# A nanobody against a fibronectin type-III domain of usherin

This site on a fibronectin type-III domain of human usherin poses a mixed chemical problem. An exposed loop offers hydrophobic side chains and open backbone, flanked by an arginine and an aspartate. A binder has to cover the nonpolar surface while compensating the polar groups for the water it displaces.

Target sequence: PPEGLSPPVISYVSMNPQKLLISWIPPEQSNGIIQSYRLQRNEMLYPFSFDPVTFNYTDEELLPFSTYSYALQACTSGGCSTSKPTSITTLEAAPS

Starting nanobody: EVQLVESGGGLVQPGGSLTLSCAASGFTFSNTDMAWYRQAPGKKRELVAYIYSDGITLYMDSVKGRFTISRDNAKNSVYLQMNSLRAEDTAVYYCAKPPRLKRGRILEDYVYWGQGTLVTVSS

A model of the two together, with the target as the first chain:
């Protein structure tokens, strides 16, 4: 499995309280050919995978002023490893 | 070309069980995630179960604990074991090759589907 996988970096998108940009870099030691990346939000895996040339994802339809935790997995034929998580709180929105 | 062929559907009484099978060809199965979707009359197609290439599984809440997705990479096949069936499970079930995301979006625009297999849960 890969080693040295950094937590993803999280950025705001156009001051939108319901979106986050999650970005990552390859592991320091891939220990093989990276076949896919996977993303966890609040310790739950998304039901899709990313190609090995993909290094970001825009998460949408999030709740405003809410804390989300993201972790990355990187996978080779020899297995997957999971990064430490990064947490962020989405921007506030106008009251309804 | 990608082909997915479902089988195993039928009529079953509530509380019963069925096993659905899907034979896949036209792509490298062992490194590809697979999924089952279903579509009930008048409803949109919905994800039922997802299996990563390494065998980790995800389920929709309403089937968790009752359905089990599995795969056999040697046979290029994916299965859905359905237990404790309810009338609400009545639907056409589709084996799927799900999209693979590039650069934060789907670059393969469409999910590949089989023809579907009908499951009817009725007394």
């Amino acid at each position: 499995p890969p080693e040295g996988l950094s937590p993803p970096v999280i950025s705001y998108v156009s001051m939108n309280p319901q979106k986050l940009l999650i970005s990552w870099i390859p592991p320091e030691q891939s220990n093989g050919i990276i076949q896919s990346y996977r993303l966890q939000r609040n310790e739950m895996l998304y039901p899709f995978s990313f190609d090995p040339v993909t290094f970001n994802y825009t998460d949408e339809e999030l709740l405003p002023f809410s804390t989300y935790s993201y972790a990355l997995q990187a996978c080779t034929s020899g297995g997957c490893s999971t990064s430490k998580p990064t947490s962020i709180t989405t921007l506030e929105a106008a009251p309804s | 070309e990608v082909q997915l062929v479902e089988s195993g559907g039928g009529l079953v009484q509530p509380g019963g069980s069925l096993t659905l099978s899907c034979a896949a060809s036209g792509f490298t199965f062992s490194n590809t995630d697979m999924a089952w979707y279903r579509q009930a009359p008048g409803k949109k197609r919905e994800l039922v179960a997802y299996i990563y290439s390494d065998g980790i599984t995800l389920y929709m809440d309403s089937v968790k604990g009752r359905f089990t997705i599995s795969r056999d990479n040697a046979k290029n096949s994916v299965y859905l074991q359905m237990n404790s069936l309810r009338a609400e499970d009545t639907a056409v079930y589709y084996c799927a090759k799900p999209p693979r995301l590039k650069r934060g979006r789907i670059l393969e625009d469409y999910v590949y589907w089989g023809q579907g297999t009908l499951v009817t849960v009725s007394s």

Nothing here has been assayed; all structures and effects on binding are a model's predictions. Numbering is sequential along each chain, with no antibody scheme, and residues are the nanobody's unless marked as the target's. Each trial mutates the parent, the best design so far.

Initially, CDR2 and framework L47 cover target L45 through F48, with CDR2 also reaching target R38. CDR1 meets target S49, and CDR3 follows the loop onward to target N56.

## The target's charged flanks

Trial 1, S53D in CDR2 with R100S in CDR3, is predicted to diminish binding sharply. R100 forms a salt bridge with target D51 and a hydrogen bond to the backbone of target Q35, while S53 only grazes target R38. Serine probably lacks the reach to replace arginine, but the variant cannot be placed reliably.

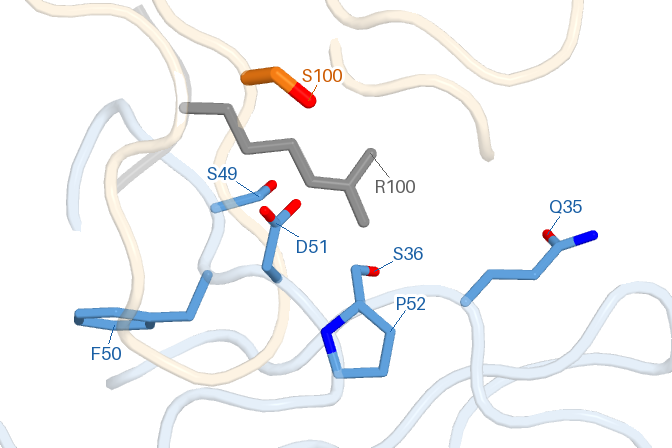
R100S overlaid on the parent's pose near target Q35 and D51, with the old side chain gray, the new orange and target residues blue. Dashes in these pictures mark polar contacts in a single prediction; the discussion ignores those that don't recur across predictions.

Trial 2 combines Y52E, S53T and R100K, and is far less likely to bind, by the model. In CDR2, Y52 lies against target R38 and L45 and hydrogen-bonds to the backbone of target Y46. No dependable pose emerges; glutamate might complement the arginine's charge but would surrender the ring's packing.

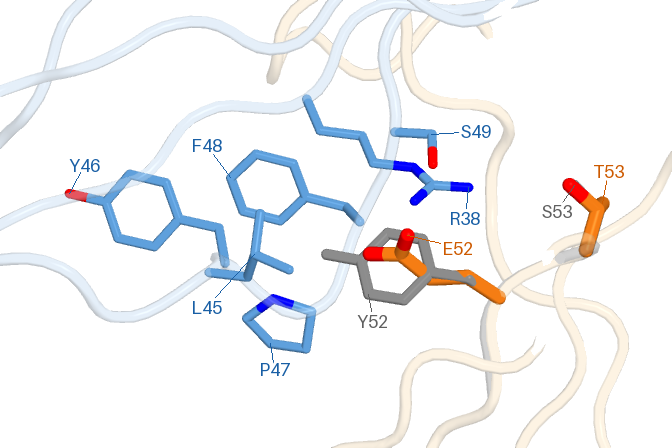
Y52E and S53T on the parent's pose, beside target R38, L45 and Y46.

## The hydrophobic patch under CDR2

In trial 3, D33Y, Y52W and L58F greatly diminish predicted binding. D33 in CDR1 hydrogen-bonds to target S49, and L58 in CDR2 rests on target L45 and P47. Every replacement is larger, so crowding is plausible, though the new geometry is uncertain.

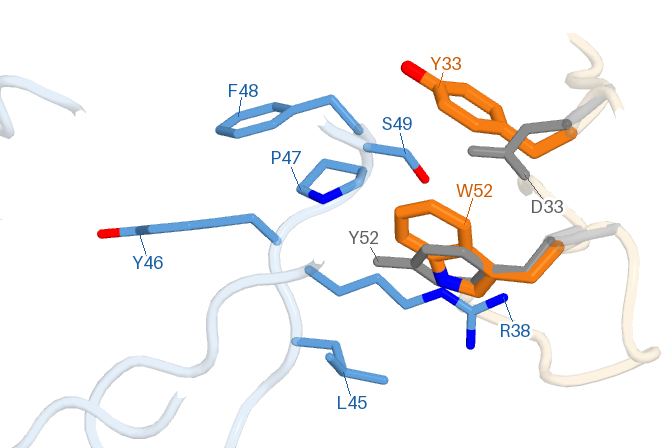
Y52W and D33Y on the parent's pose, near target R38, L45 and S49.

With Y50M and L58I, trial 4 is less likely to bind, by the model. Y50 in CDR2 covers target P47 and F48, and aromatic rings pair well with both proline and phenylalanine. Flexible methionine and branched isoleucine may fit this patch less well, but there is no trustworthy pose to inspect.

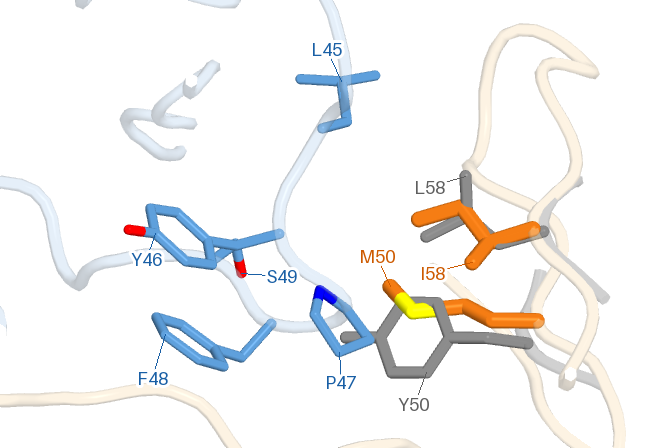
L58I and Y50M beside target L45, P47 and F48.

## CDR3 along the target backbone

Trial 5 makes R100K and L101E, leaving predicted binding about the same, so the parent stays. K100 keeps the bond to target Q35 and lies along target S49, F50 and D51 without the salt bridge. E101 retains leucine's packing against target F48 and F50 and its backbone pairing with target S49. It loses contact with target Y57 and backbone bonds to target D51 and T54, and R103 also loses its bond to target T54. Apparently this stretch has some latitude.

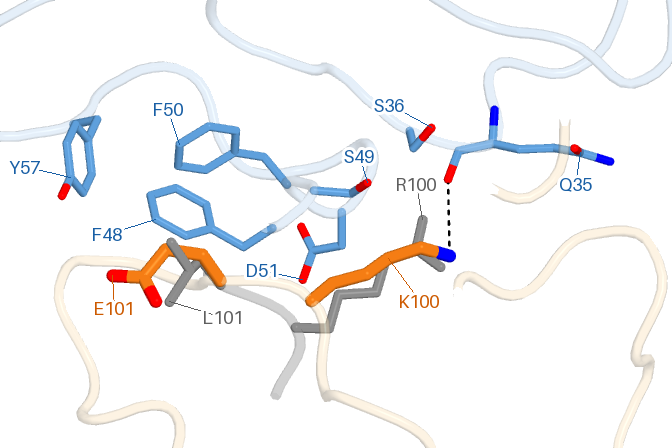
L101E and R100K with target Q35, F48, F50 and D51.

## Around target R38 and D51

Y52D and K102L, in trial 6, are predicted to diminish binding severely. They remove the ring lying against target R38 and L45 and the CDR3 lysine's salt bridge to target D51. Either loss could matter, and the variant has no settled placement.

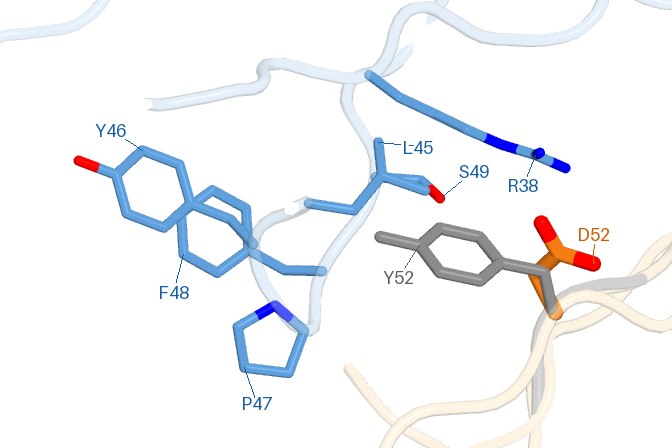
Y52D on the parent's pose, near target R38, L45 and Y46.

Trial 7 brings D54W, L58I and R100K, and the model finds binding much less likely. Its pose is unresolved, but tryptophan cannot replace the salt bridge from D54 in CDR2 to target R38. Since trial 5 tolerates R100K, the CDR2 mutations are the likelier cause.

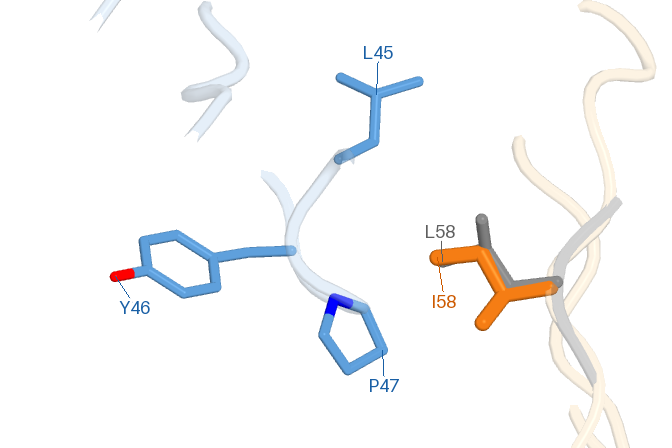
L58I on the parent's pose, beside target L45, Y46 and P47.

For trial 8, Y52F, L58M and K102R make little difference to predicted binding and are not kept. F52 preserves the packing on target R38 and L45 without the bond to target Y46, suggesting that the ring matters more than its hydroxyl. New contacts may also compensate: M58 adds target Y46, and I56 meets target L45. R102 maintains the salt bridge to target D51.

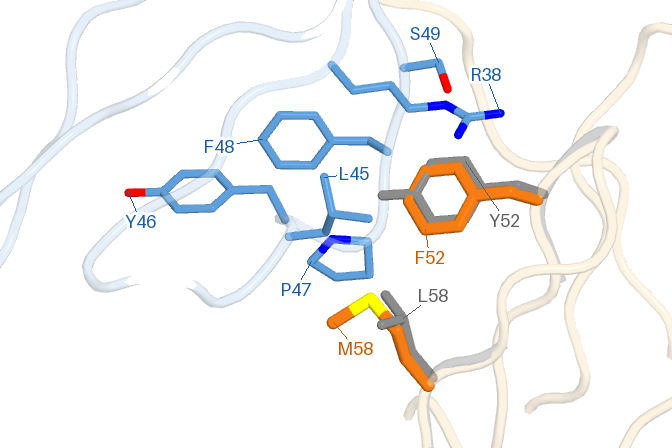
Y52F and L58M against target R38, L45, Y46 and P47.

## CDR3 near target T54 and Q35

Trial 9, R103S with R105S, is predicted to boost binding and becomes the parent. The backbone of R103 bonds to target T54, whereas S103 merely brushes target T54 and N56. Position 105 makes no lasting contact either way. The contacts do not explain the gain, though reducing CDR3's clustered positive charge might help.

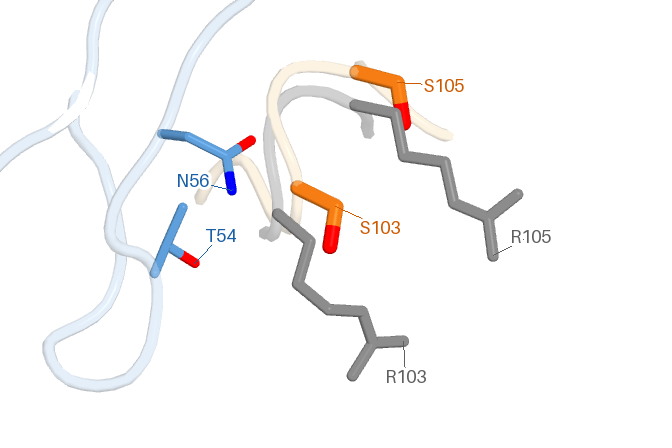
R103S and R105S with target T54 and N56.

R100N alone, in trial 10, makes binding far less likely, by the model. In this parent R100 still bonds to the backbone of target Q35, while the variant finds no reliable pose. With lysine tolerated earlier, asparagine is probably too short, lacks a useful positive charge, or both.

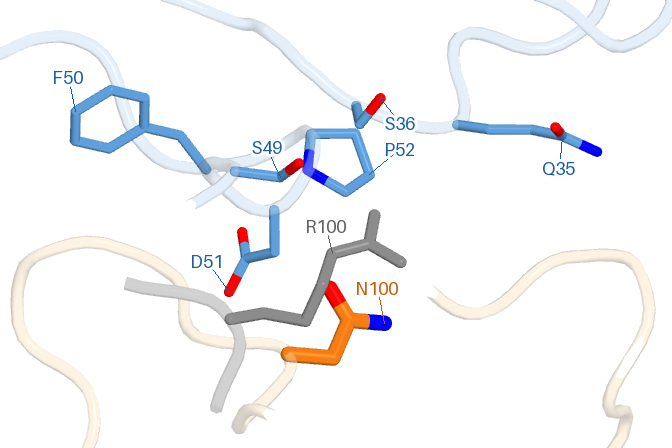
R100N on the parent's pose, near target Q35 and D51.

Trial 11 introduces N31F, D54S and R100Y, and predicted binding falls steeply. N31 in CDR1 only skims target Q35, whereas D54 pairs with target R38 and R100 bonds to target Q35. Replacing those charged residues is the plausible cost, although the new contacts are uncertain.

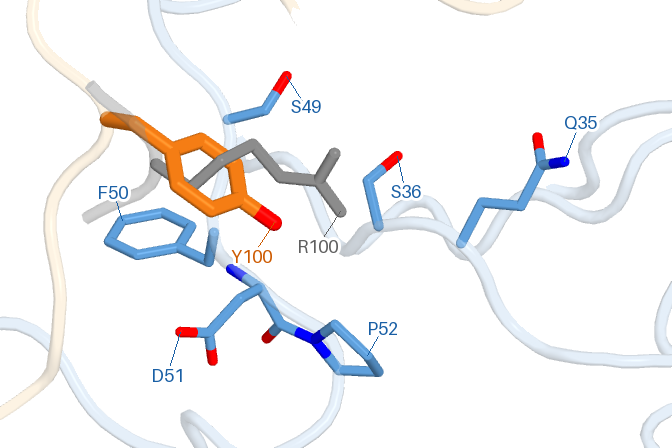
R100Y among target Q35, S36 and D51.

## The center, at target P47 to S49

D33H and Y50I leave trial 12 much less likely to bind, by the model, and without a credible pose. Histidine may disturb the hydrogen bond to target S49, and isoleucine offers no flat face to target P47 and F48.

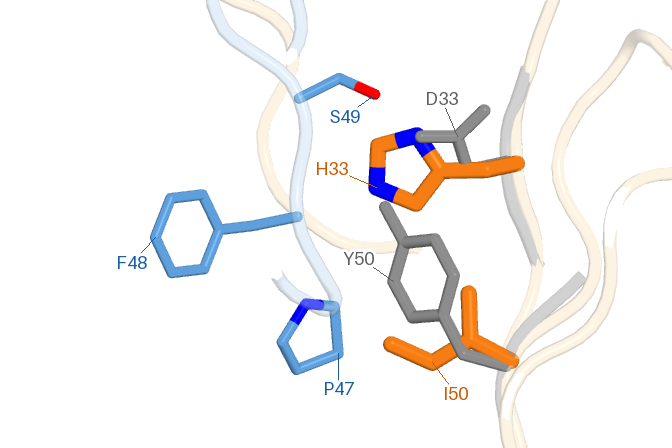
D33H and Y50I on the parent's pose, facing target P47, F48 and S49.

Trial 13, with D33K, Y50E and G104P, is predicted to diminish binding greatly. It reverses the charge beside target S49, puts a carboxylate where a ring covers target P47 and F48, and stiffens CDR3 near target T54 and N56. No clear pose results, and the effects cannot be separated.

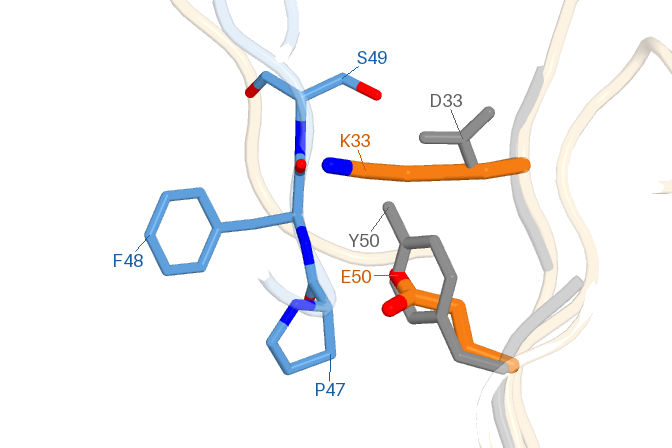
D33K and Y50E on the parent's pose, facing target P47, F48 and S49.

In trial 14, P98I boosts predicted binding and is carried forward. This CDR3 proline has no persistent target contact. Isoleucine lightly touches target P47 and F48, and R100 gains packing against target S49 and F50. The benefit may be partly indirect, with proline's removal letting the loop settle closer.

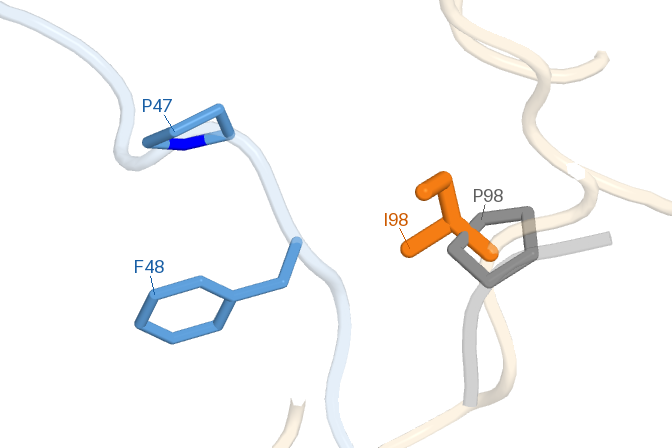
P98I near target P47 and F48.

## The CDR2 edge and the start of CDR3

Trial 15 carries Y52E, D54Q and K102Y; by the model, it is far less likely to bind. The parent's ring and salt bridge at target R38 both go, as does the lysine resting on target D51. The variant's placement is doubtful, but the result matches the other trials with an acid at position 52.

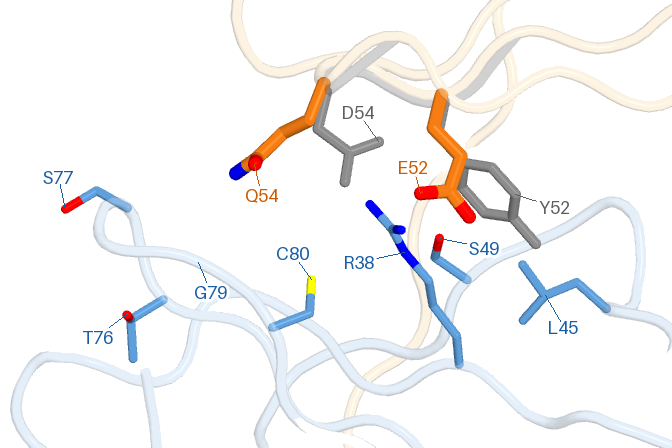
Y52E and D54Q on the parent's pose, near target R38 and L45.

Together, P99G, R100K and I106R in trial 16 are predicted to boost binding, giving a new parent. G99, like proline, just grazes target S49, and position 106 remains without a steady contact. K100 keeps the packing on target S49, F50 and D51 but trades its predecessor's contacts with target Q35 for packing on target S36. A backbone bond from S103 to target T54, present in the previous parent, disappears. Glycine may relax the loop, but no mutation can be credited alone.

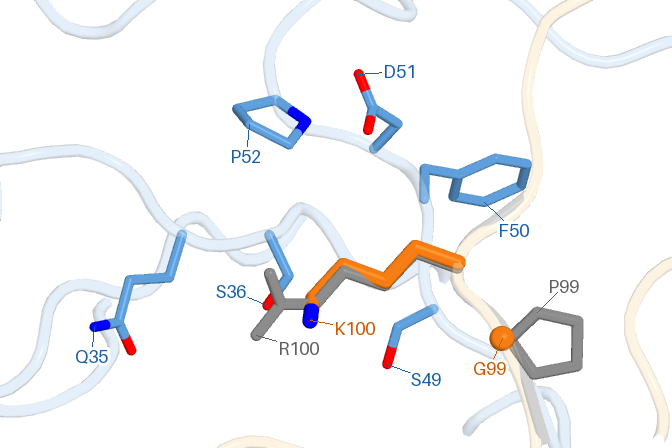
R100K and P99G with target Q35, S36, S49 and D51.

Trial 17 makes G99L and K100H, which diminish predicted binding. Leucine still only brushes target S49, while histidine keeps target S49, F50 and D51 but loses target S36. Less reach or charge at 100, or less flexibility at 99, could be responsible.

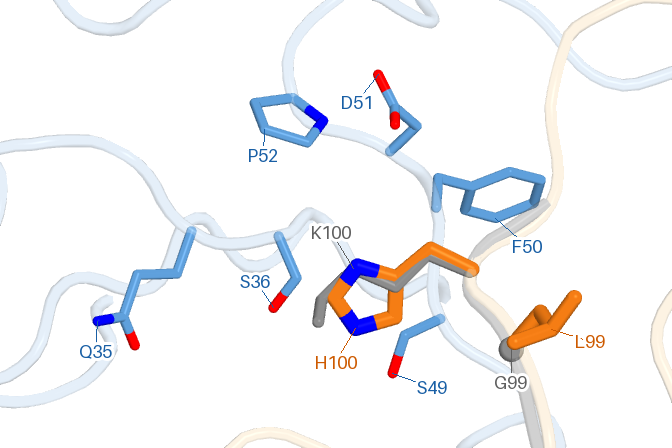
K100H and G99L with target S36, S49, F50 and D51.

## The whole interface

The best design comes from trial 16 and carries P98I, P99G, R100K, R103S, R105S and I106R. By the model it is far more likely to bind than the start, with moderate confidence in its interface.

Final sequence: EVQLVESGGGLVQPGGSLTLSCAASGFTFSNTDMAWYRQAPGKKRELVAYIYSDGITLYMDSVKGRFTISRDNAKNSVYLQMNSLRAEDTAVYYCAKIGKLKSGSRLEDYVYWGQGTLVTVSS

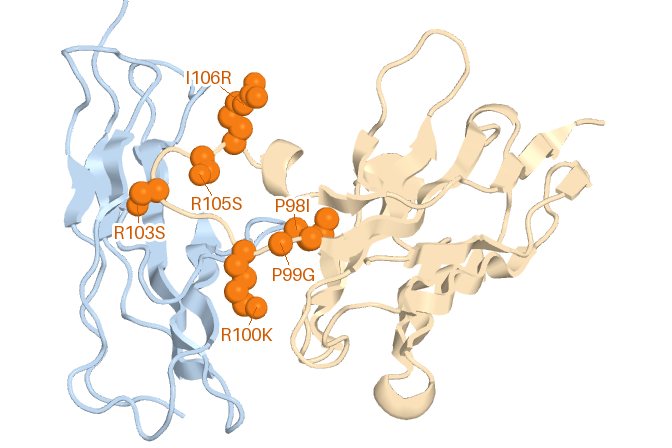
The final complex, with the target pale blue, the nanobody pale orange and side chains that differ from the start as orange spheres.

The predictions favor aromatic rings at 50 and 52, supported by L47 and a leucine or methionine at 58, over the target's L45 to F48 patch. They favor keeping D33 for target S49 and D54 for target R38, although the evidence for these preferences comes from contacts and combined mutations.

In CDR3, they favor a long, positive side chain at 100. L101 covers target F48 and F50 and pairs with the target backbone, though glutamate is tolerated there alongside R100K. K102 rests on target D51, S103 hydrogen-bonds to target N56, and L107 covers target F48. Isoleucine is preferred to proline at 98, and serines to the arginine pair at 103 and 105. The predictions argue against acids at 52, nonaromatic residues at 50, short neutral residues at 100, and enlarging 33, 52 and 58 together.